Engineer: The target is the DUF1413 domain-containing protein from Bacillota, and the binder is an antibody Fv. Residues are numbered straight along each chain.
Target sequence: MTTWRFDLNDEYSRKLEEAAAVRRLSVPDYIRYKLFGEMTIFSVDEVIKRIQAGDFEGREFTIPDVFSDEEWSHISKGSAGVLGKNFNAYIMEHPSLGIRFIADKTIKRRAVYTYIIN
Starting antibody, heavy then light variable domain: VH: EVQLVESGGGLVQPGGSLRLSCAASGFDFSKDRSHWVRQAPGKGLEWVASISGDGSSTSYADSVKGRFTISADTSKNTAYLQMNSLRAEDTAVYYCARFHRASSPDEEANFYWGQGTLVTVSS VL: DIQMTQSPSSLSASVGDRVTITCRASQSVWWNLAWYQQKPGKAPKLLIYSADTLASGVPSRFSGSRSGTDFTLTISSLQPEDFATYYCQQHLTTSWTFGQGTKVEIK

Predicted structure:
């Protein structure tokens, strides 16, 4: 992993932070998006889409399980934490989704879920 | 190559019976739910019935409940639709279809459709 | 039962036009929404699954979007081969439901 460093003056630093915030991305994720044209896949909506299109019924799973190892390797620690909190809150508000949090269990220190297809 | 092939269509009198088959090939559909969807001449798509891959769960449209029975033979990768007490309004092309869910993040989900088999219910 | 209300039932457009077809679910189906193209005498062909995901081999001029229970299929620049009937379909439940279809005619 290579670390890159560059300096921006205050005006451009503020513009960059504001542009990232509009899209609810960290600054590193926003830079990746603009430079390479990649849309972030680390959203509650994308996790739900992948669960509903995937073979998850009757299995215990964690959020990283819905992404390839290569995809998941691109998430920052901060973004992973935010995704986990937002996803858990969403499924608690929408029990009819059929996605359930298993309160007393972790796999590799991550929250565990189940999915039931109606 | 993935294929769904329907068979068993034909001409039948009202009150008669037919049995449709949908044979799947190209990969294992054992987890996929099998669906029958019909289309009357010049009309839209109408869902008819479905069965889970293991045969344990069935669902039917109200228009066919009590007359049609869906079944599956997992060893042959084949779903069946037994149609009894046929009526003129059952005249349609009958498609089988399956939603194949992604088994890993690197696979895409897909809907597979057969070419259809024509059922004509006429005196 | 989940009802899918599709509009318009038919439309006429010229090659190069942007075409929009809408579908409304009677209740939330989340992302369990597919769009199909059907030509006379053929089985339906999948265009979009998960509401906005382009199926493999489908031209990029096709796109889907979701806003709550409202779904849109868009053809950005209509081509002569896009003459067909289009259907939306929910698959949240074991009992699928289709919209009534939209016939697209090219002038």
């Amino acid at each position: 992993m290579t670390t890159w460093r560059f300096d921006l003056n205050d005006e451009y630093s503020r513009k960059l932070e504001e542009a990232a915030a509009v899209r609810r991305l960290s600054v590193p994720d926003y830079i990746r998006y603009k430079l390479f044209g990649e849309m972030t896949i680390f959203s509650v909506d994308e996790v739900i889409k992948r669960i509903q299109a995937g073979d998850f019924e009757g299995r215990e799973f964690t959020i990283p399980d819905v992404f390839s190892d290569e995809e998941w390797s691109h998430i920052s620690k901060g973004s992973a934490g935010v995704l986990g909190k937002n996803f858990n809150a969403y499924i608690m508000e929408h029990p009819s989704l059929g996605i359930r949090f298993i309160a007393d269990k972790t796999i590799k220190r991550r929250a565990v879920y189940t999915y039931i297809i109606n | 190559e993935v294929q769904l092939v329907e068979s068993g269509g034909g001409l039948v009198q009202p009150g008669g019976s037919l049995r449709l088959s949908c044979a799947a090939s190209g990969f294992d559909f054992s987890k996929d739910r099998s669906h029958w969807v019909r289309q009357a001449p010049g009309k839209g798509l109408e869902w008819v019935a479905s069965i889970s891959g293991d045969g344990s769960s069935t669902s039917y449209a109200d228009s066919v409940k009590g007359r049609f029975t869906i079944s599956a033979d997992t060893s042959k990768n084949t779903a069946y639709l037994q149609m009894n007490s046929l009526r003129a309004e059952d005249t349609a092309v009958y498609y089988c279809a399956r939603f194949h869910r992604a088994s890993s993040p690197d696979e895409e989900a897909n809907f597979y459709w057969g070419q259809g088999t024509l059922v004509t219910v006429s005196s | 039962d989940i009802q899918m209300t599709q509009s318009p039932s038919s439309l006429s457009a010229s090659v190069g036009d942007r075409v929009t077809i809408t579908c409304r679910a009677s209740q939330s189906v989340w992302w369990n929404l597919a769009w199909y193209q059907q030509k006379p005498g053929k089985a339906p062909k999948l265009l979009i699954y998960s509401a906005d995901t382009l199926a493999s081999g489908v031209p990029s001029r096709f796109s889907g979007s979701r806003s709550g229970t409202d779904f849109t299929l868009t053809i950005s620049s209509l081509q002569p081969e896009d003459f067909a009937t289009y259907y939306c379909q929910q698959h949240l439940t074991t009992s699928w439901t289709f919209g009534q279809g939209t016939k697209v005619e090219i002038k």
Every structure and effect discussed here is computed, with predicted complexes scored at the binding interface and nothing measured in a laboratory.

Engineer: Take heavy Ala102Asp/light Trp31Phe first, in CDR-H3 and CDR-L1. How does this mutant compare with the starting antibody?

Analyst: It is far inferior by the score, so the starting antibody remains the current lead. There, heavy Ala102 pairs backbone to backbone with the target's Ala53 and Asp55, while light Trp31 lies against the target's helix residues Asp45, Ile48 and Lys49 and makes a backbone H-bond to Gln52. The mutant's predicted placement is too uncertain to read new contacts from. One likely problem is that heavy Asp102 brings a negative charge close to the target's Asp55. Phenylalanine is also smaller than tryptophan, and the pair cannot show which mutation does the harm.

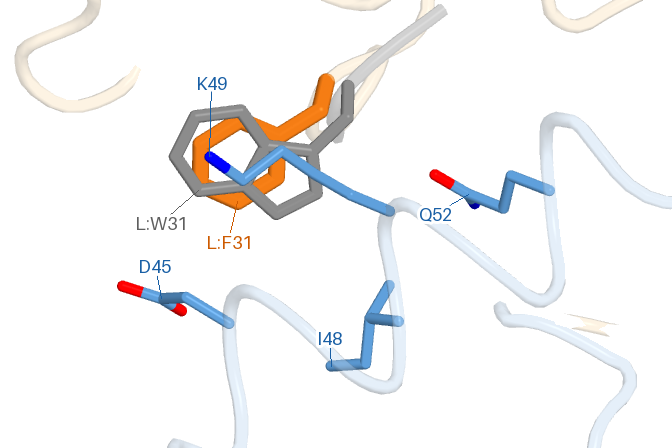
Light Trp31Phe, with the variant laid onto the earlier design's pose, near target Asp45, Ile48, Lys49 and Gln52; the old side chain is gray, the new one orange and the target blue. Here and below, any dashes link polar atoms that lie close in one sampled model; a bond that most other predictions lack is treated as absent in the text.

Engineer: Next is heavy Arg101Ser in CDR-H3, alone. What happens when serine replaces that arginine?

Analyst: The mutant is far inferior by the score, and the lead is unchanged. In the lead, the Arg101 side chain H-bonds to the backbone of the target's Gln52 and packs against Ala53, Gly54 and Ile117. With serine, the model no longer settles on a dependable pose. Serine is probably too short to replace both the packing and the polar reach of arginine.

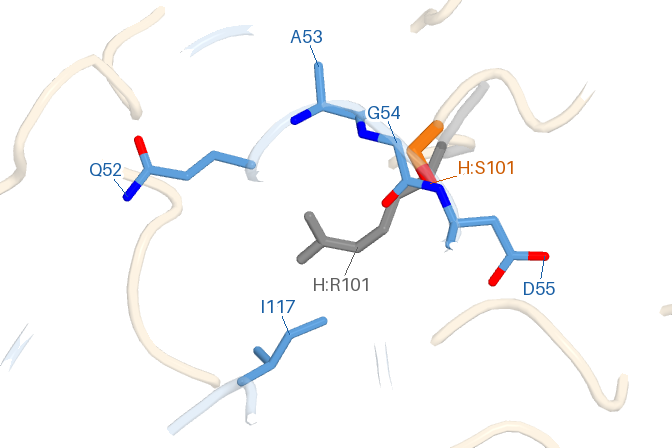
Heavy Arg101Ser, with the variant laid onto the earlier design's pose, beside target Gln52, Ala53, Gly54, Asp55 and Ile117.

Engineer: Heavy Phe99Leu is also in CDR-H3. It swaps an aromatic side chain for an aliphatic one. Where does it land?

Analyst: Far inferior by the score; the starting antibody still leads. Phe99 has only marginal contact with the target's Gln52 and Ala53, and Leu99 has no lasting contact with the target at all. So little direct contact is lost that it does not account for the size of the drop. Phe99 may matter more for supporting the loop than for touching the target, but the contacts do not establish that.

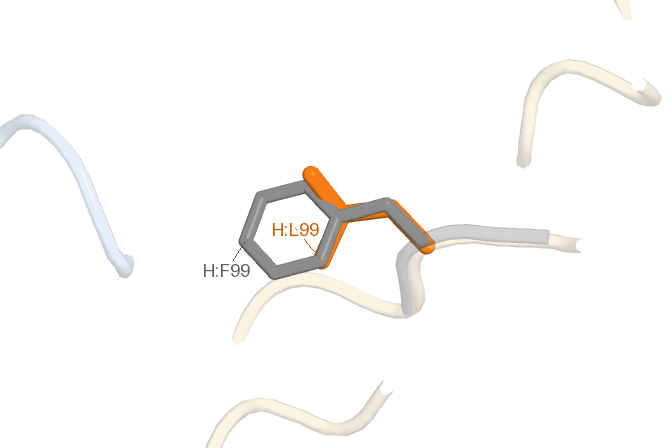
Heavy Phe99Leu, with the old binder laid onto the new pose; no target residue is close enough to be drawn.

Engineer: What does heavy Phe99Leu/light Thr93Ser do, with the second mutation in CDR-L3?

Analyst: This mutant is again far inferior to the current lead by the score, so neither mutation is kept. Light Thr93 only grazes the target's Asn118 in the lead, and heavy Phe99 has the same marginal contacts as before. The new pose is too uncertain to assign contacts to either replacement. Because Phe99Leu alone already gives a large predicted loss, this result says little about Thr93Ser.

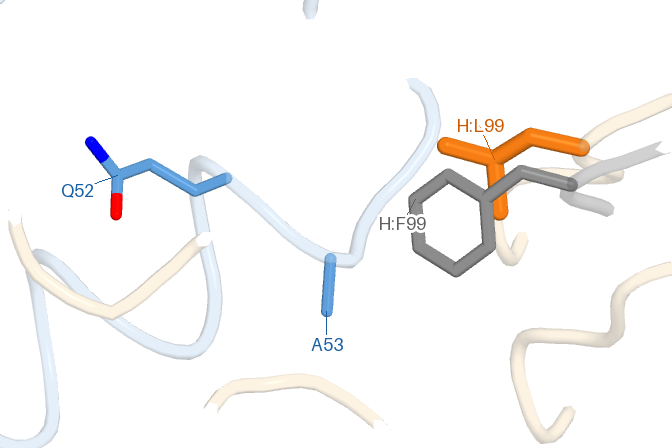
Heavy Phe99Leu near target Gln52 and Ala53.

Engineer: Now the light chain alone: Trp30Glu/Asp52Tyr, in CDR-L1 and CDR-L2.

Analyst: The outcome is far inferior by the score, leaving the lead in place. Light Trp30 packs against the target's His94 and Leu97, and light Asp52 forms a salt bridge with the target's Lys49. Neither replacement has a reliable modelled position. Glutamate gives up tryptophan's broad aromatic surface, and tyrosine lacks the negative charge that pairs with lysine. Either loss could hurt, and this mutant does not separate them.

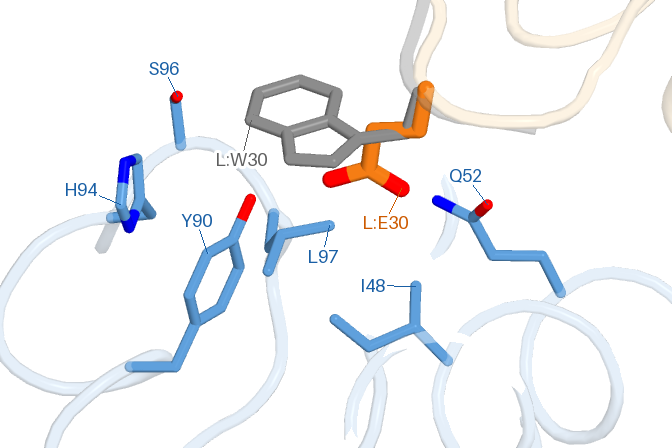
Light Trp30Glu, with the variant laid onto the earlier design's pose, among target residues including Ile48, Tyr90, His94 and Leu97.

Engineer: Heavy Ala109Leu/light Leu92Tyr enlarges one side chain in CDR-H3 and another in CDR-L3. What is the result?

Analyst: Far inferior by the score, with no change of lead. Heavy Ala109 packs on the target's Ala53, while light Leu92 lies at the edge of contact with Ile117. The prediction gives no trustworthy placement for the larger side chains. Crowding is a plausible reason, but the mutations are tested together, so the blame cannot be assigned to one.

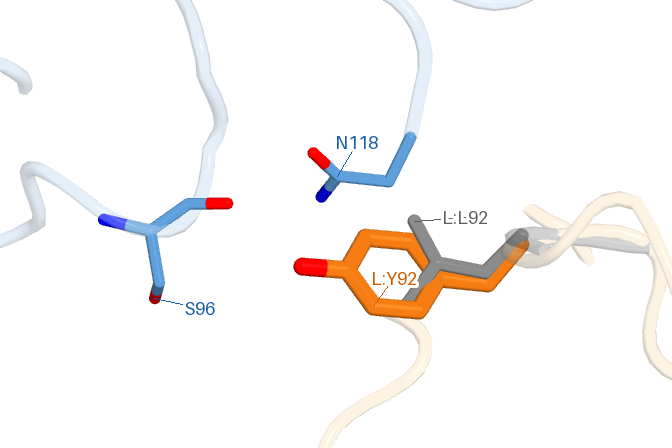
Light Leu92Tyr, with the variant laid onto the earlier design's pose, near target Ser96 and Asn118.

Engineer: Consider heavy Asp106Ser in CDR-H3, which removes a negative charge.

Analyst: This mutant is superior by the score and becomes the current lead, so heavy Ser106 is carried forward. Asp106 has only a fringe contact with the target's Ser68, and Ser106 has no steady contact with the target. The contacts therefore do not explain the gain. What can be said is that the aspartate's charge is not needed here for a good predicted interface.

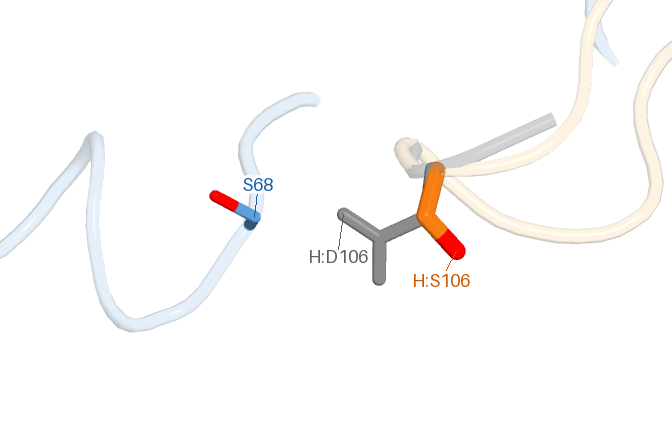
Heavy Asp106Ser near target Ser68.

Engineer: With Ser106 in place, heavy Lys31Arg changes CDR-H1 but keeps the positive charge. What does that do?

Analyst: It is superior by the score, and heavy Arg31 joins Ser106 in the lead. Lys31 forms a salt bridge with the target's Asp55. Arg31 keeps that bridge, packs on Asp55 and Arg59, and adds a side-chain H-bond to the backbone of Glu57. It also sits near the like charge of the target's Arg59, a possible cost. Elsewhere, light Thr93 gains packing on Asn118, while heavy Arg101 loses its packing on Ile117. Arginine's larger, more versatile polar group probably suits this acidic stretch of the target.

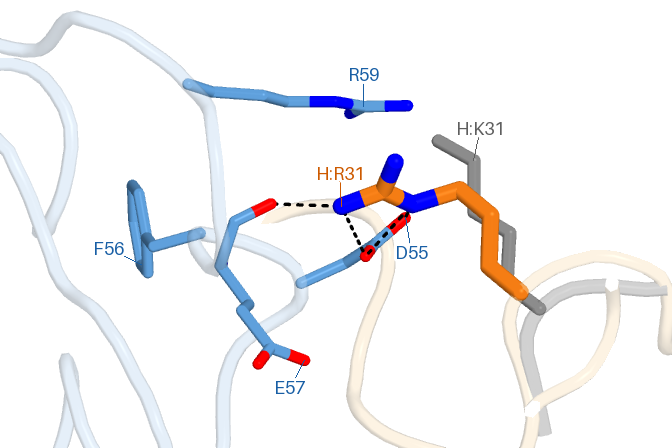
Heavy Lys31Arg beside target Asp55, Phe56, Glu57 and Arg59.

Engineer: Light Asn32Ala/Thr94His is next, pairing a CDR-L1 mutation with one in CDR-L3.

Analyst: Superior by the score: both mutations enter the current lead, alongside heavy Ser106 and Arg31. Asn32 uses its side chain to H-bond with the target's Gln52; Ala32 instead makes a backbone H-bond to Gln52, as light Val29 now does too. At position 94, the backbone pairing with Asn118 survives. His94 adds a side-chain H-bond to Glu57 and packing on Ile117, though Thr93 loses its packing on Asn118. Histidine's larger polar ring may help it reach more of the target, but the gain belongs to the pair.

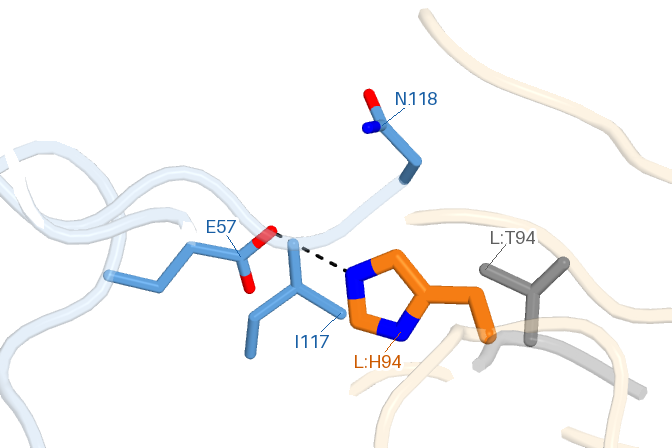
Light Thr94His near target Glu57, Ile117 and Asn118.

Engineer: Heavy Ala109Gly trims the CDR-H3 side chain at a position already tested with leucine. Does it alter the ranking?

Analyst: The mutant is level with the lead by the score, and the lead keeps Ala109. In the current lead Ala109 makes only slight contact with the target's Ala53, and Gly109 makes no steady contact. Since there is little contact to lose, a neutral result is reasonable. It suggests that the alanine methyl group adds little here.

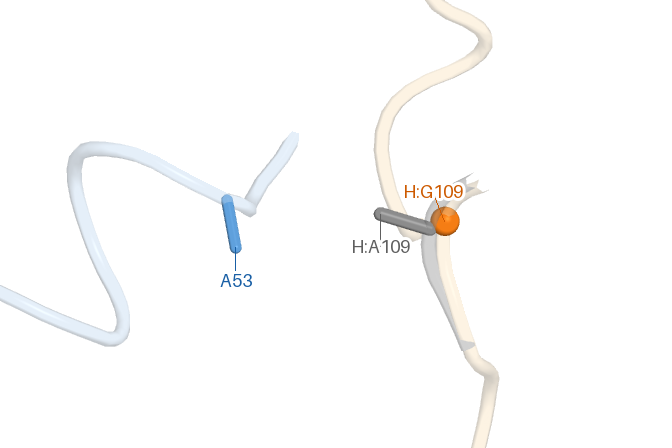
Heavy Ala109Gly near target Ala53.

Engineer: Light Asp52Pro tests the CDR-L2 aspartate without a second mutation. What does the prediction show?

Analyst: A far inferior score, so Asp52 stays. In the lead, Asp52 makes a salt bridge with the target's Lys49. Proline has no charge with which to replace it, and the mutant has no well-defined pose. Losing that charge pair is a likely contributor, although proline's rigidity could also disturb the loop.

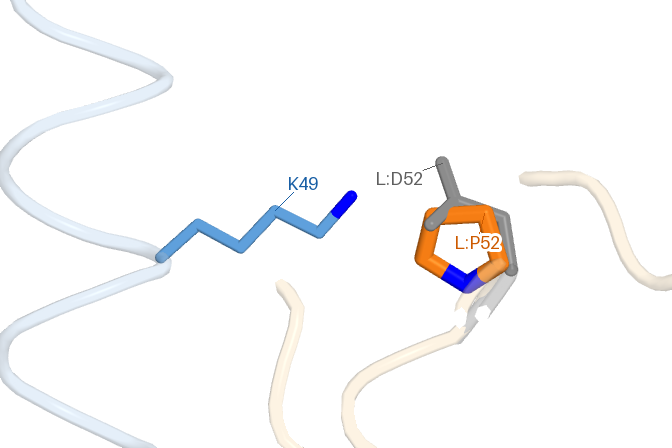
Light Asp52Pro, with the variant laid onto the earlier design's pose, near target Lys49.

Engineer: What about heavy Phe99Asn/light Asp52Ala, which revisits two positions at once?

Analyst: It is far inferior by the score, and the lead does not move. Heavy Phe99 again has only faint contact with the target's Gln52 and Ala53, whereas light Asp52 holds the salt bridge with Lys49. Neither Asn99 nor Ala52 keeps a steady contact with the target. Alanine cannot supply the missing negative charge, which probably contributes, but the separate effects of these two mutations remain unknown.

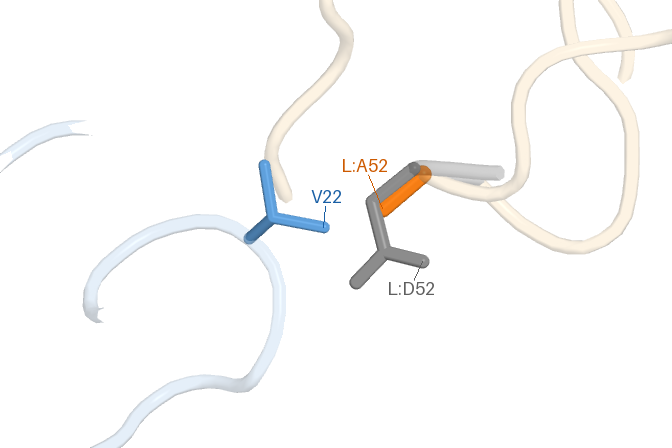
Light Asp52Ala, with the old binder laid onto the new pose, near target Val22.

Engineer: Return to CDR-H3 with heavy Arg101Lys. How does another long, positively charged side chain fare?

Analyst: It matches the current lead by the score, so Arg101 is retained. Arg101 H-bonds to the backbone of the target's Gln52 and packs on Ala53, Gly54 and Asp55. Lys101 keeps that packing, loses the H-bond and gains a salt bridge with Glu57. One polar interaction may compensate for the other.

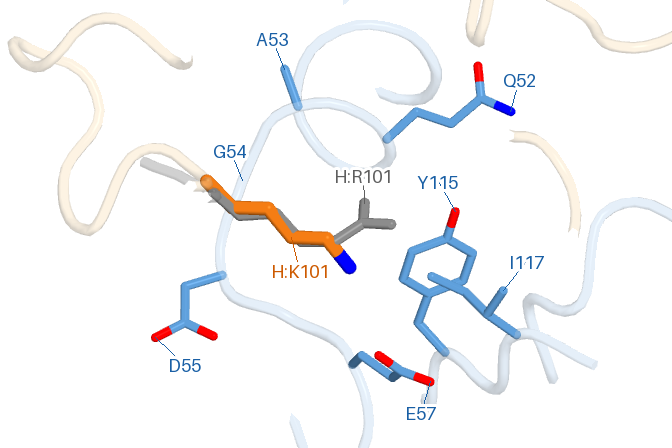
Heavy Arg101Lys beside target residues including Gln52, Ala53, Asp55 and Glu57.

Engineer: And heavy Arg101Tyr, which offers an aromatic ring at the same position?

Analyst: Inferior by the score, though not by the large margin seen with serine; the lead stands. Tyr101 still packs on the target's Ala53, Gly54 and Asp55, but lacks the H-bond to Gln52. Light His94 gains a side-chain H-bond to the backbone of Ile117, which does not rescue the ranking. Packing alone seems insufficient here, and the uncharged tyrosine cannot form a salt bridge as lysine does.

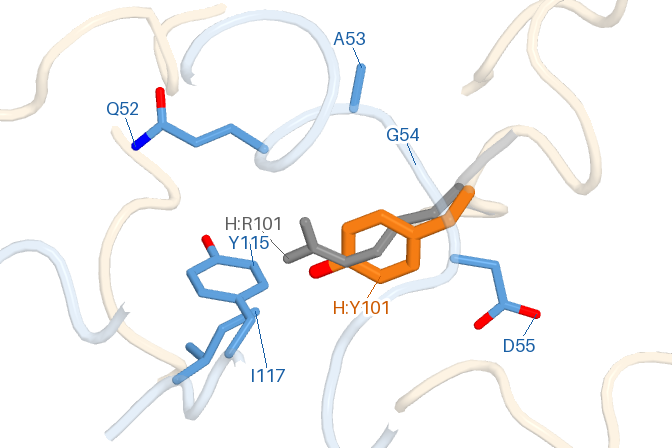
Heavy Arg101Tyr near target residues including Gln52, Ala53, Gly54 and Asp55.

Engineer: Heavy Arg31Lys/light His94Arg puts lysine back in CDR-H1 and places arginine in CDR-L3. Where does that leave the design?

Analyst: On a par with the lead by the score, so neither mutation is adopted. Lys31 keeps the salt bridge with the target's Asp55 but loses packing on Asp55 and Arg59. Arg94 exchanges histidine's H-bond to Glu57 for a salt bridge, adds a side-chain H-bond to the backbone of Ile117, and retains packing on Ile117 and Asn118. These changes may offset each other, but the pair cannot prove it.

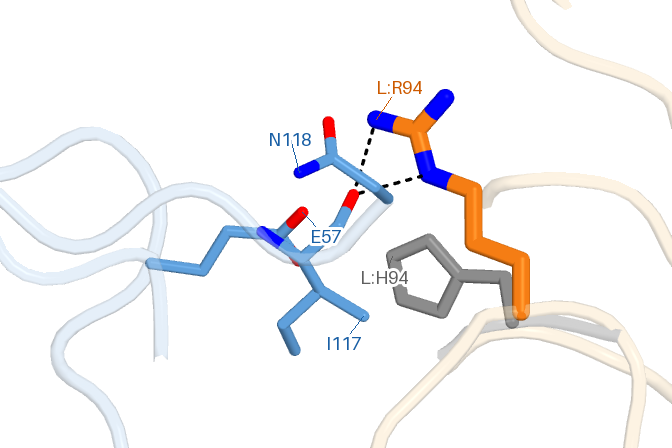
Light His94Arg near target Glu57, Ile117 and Asn118.

Engineer: Light His94Thr restores the original CDR-L3 residue while keeping Ala32. What is its effect?

Analyst: No real difference from the lead by the score, and His94 remains. Thr94 loses the H-bond to the target's Glu57 but still packs on Ile117 and Asn118. It keeps the backbone pairing with Asn118 and adds a side-chain H-bond to that residue's backbone, while Thr93 regains packing there. These local contacts may balance the loss. The result also suggests that His94 contributes little to the earlier paired gain, leaving Asn32Ala as the likelier source, although it is never tested alone.

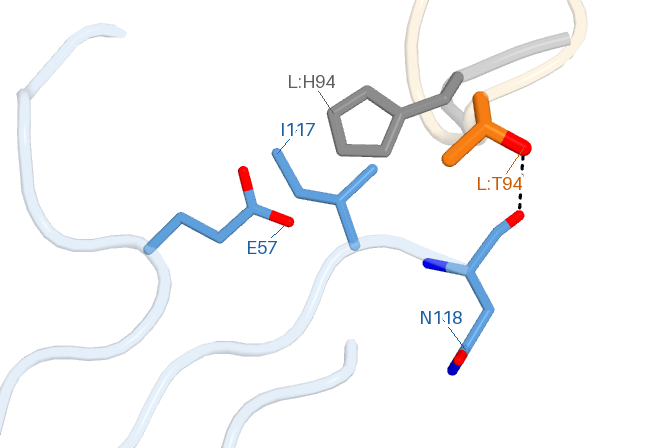
Light His94Thr near target Glu57, Ile117 and Asn118.

Engineer: Which design finishes as the best, and how does it compare with the start?

Analyst: The best combines heavy Lys31Arg/Asp106Ser with light Asn32Ala/Thr94His. It is far superior to the starting antibody by the score, with a confidently predicted interface.
Final antibody, heavy then light variable domain: VH: EVQLVESGGGLVQPGGSLRLSCAASGFDFSRDRSHWVRQAPGKGLEWVASISGDGSSTSYADSVKGRFTISADTSKNTAYLQMNSLRAEDTAVYYCARFHRASSPSEEANFYWGQGTLVTVSS VL: DIQMTQSPSSLSASVGDRVTITCRASQSVWWALAWYQQKPGKAPKLLIYSADTLASGVPSRFSGSRSGTDFTLTISSLQPEDFATYYCQQHLTHSWTFGQGTKVEIK

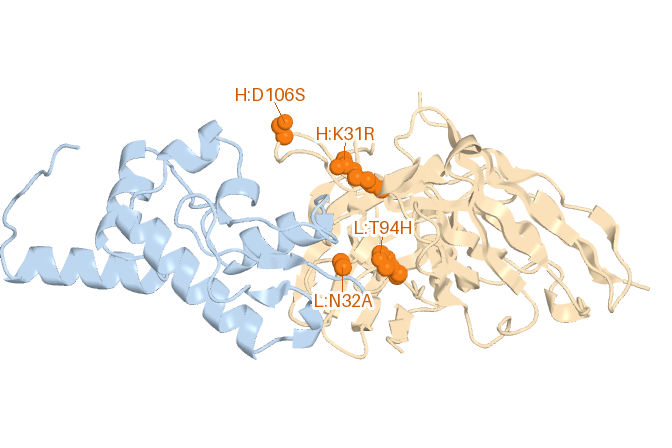
The whole final complex, with the target in pale blue, the binder in pale orange and the side chains that differ from the start as orange spheres.

Engineer: What, then, does this target want from a binder?

Analyst: The predictions favor a charged, well-packed interface around the target's Lys49 to Arg59 stretch. In the heavy chain, position 31 needs a positive charge facing Asp55; arginine beats lysine when tested alone. Position 101 favors a long, positively charged side chain that both packs and makes a polar contact: arginine and lysine rank alike, tyrosine lower, serine far lower. Phe99 is worth keeping despite its faint contact, for reasons the contacts leave open. Position 109 tolerates alanine or glycine, while leucine is doubtful because it is tested only in a pair. Aspartate at 106 is best avoided, and serine is the better choice.

In the light chain, keep Asp52 opposite the target's Lys49; proline alone is predicted to be very damaging. Trp30 and Trp31 offer broad aromatic surfaces to the target's helices and to His94, so keeping them is prudent, though their replacements are never isolated. A small alanine at 32 looks favorable, with the same caution. Position 94 is forgiving: histidine and threonine rank alike, and arginine holds level in a paired mutant. Above all, avoid trading away the charges that meet Asp55 and Lys49, or shortening the side chain at heavy 101.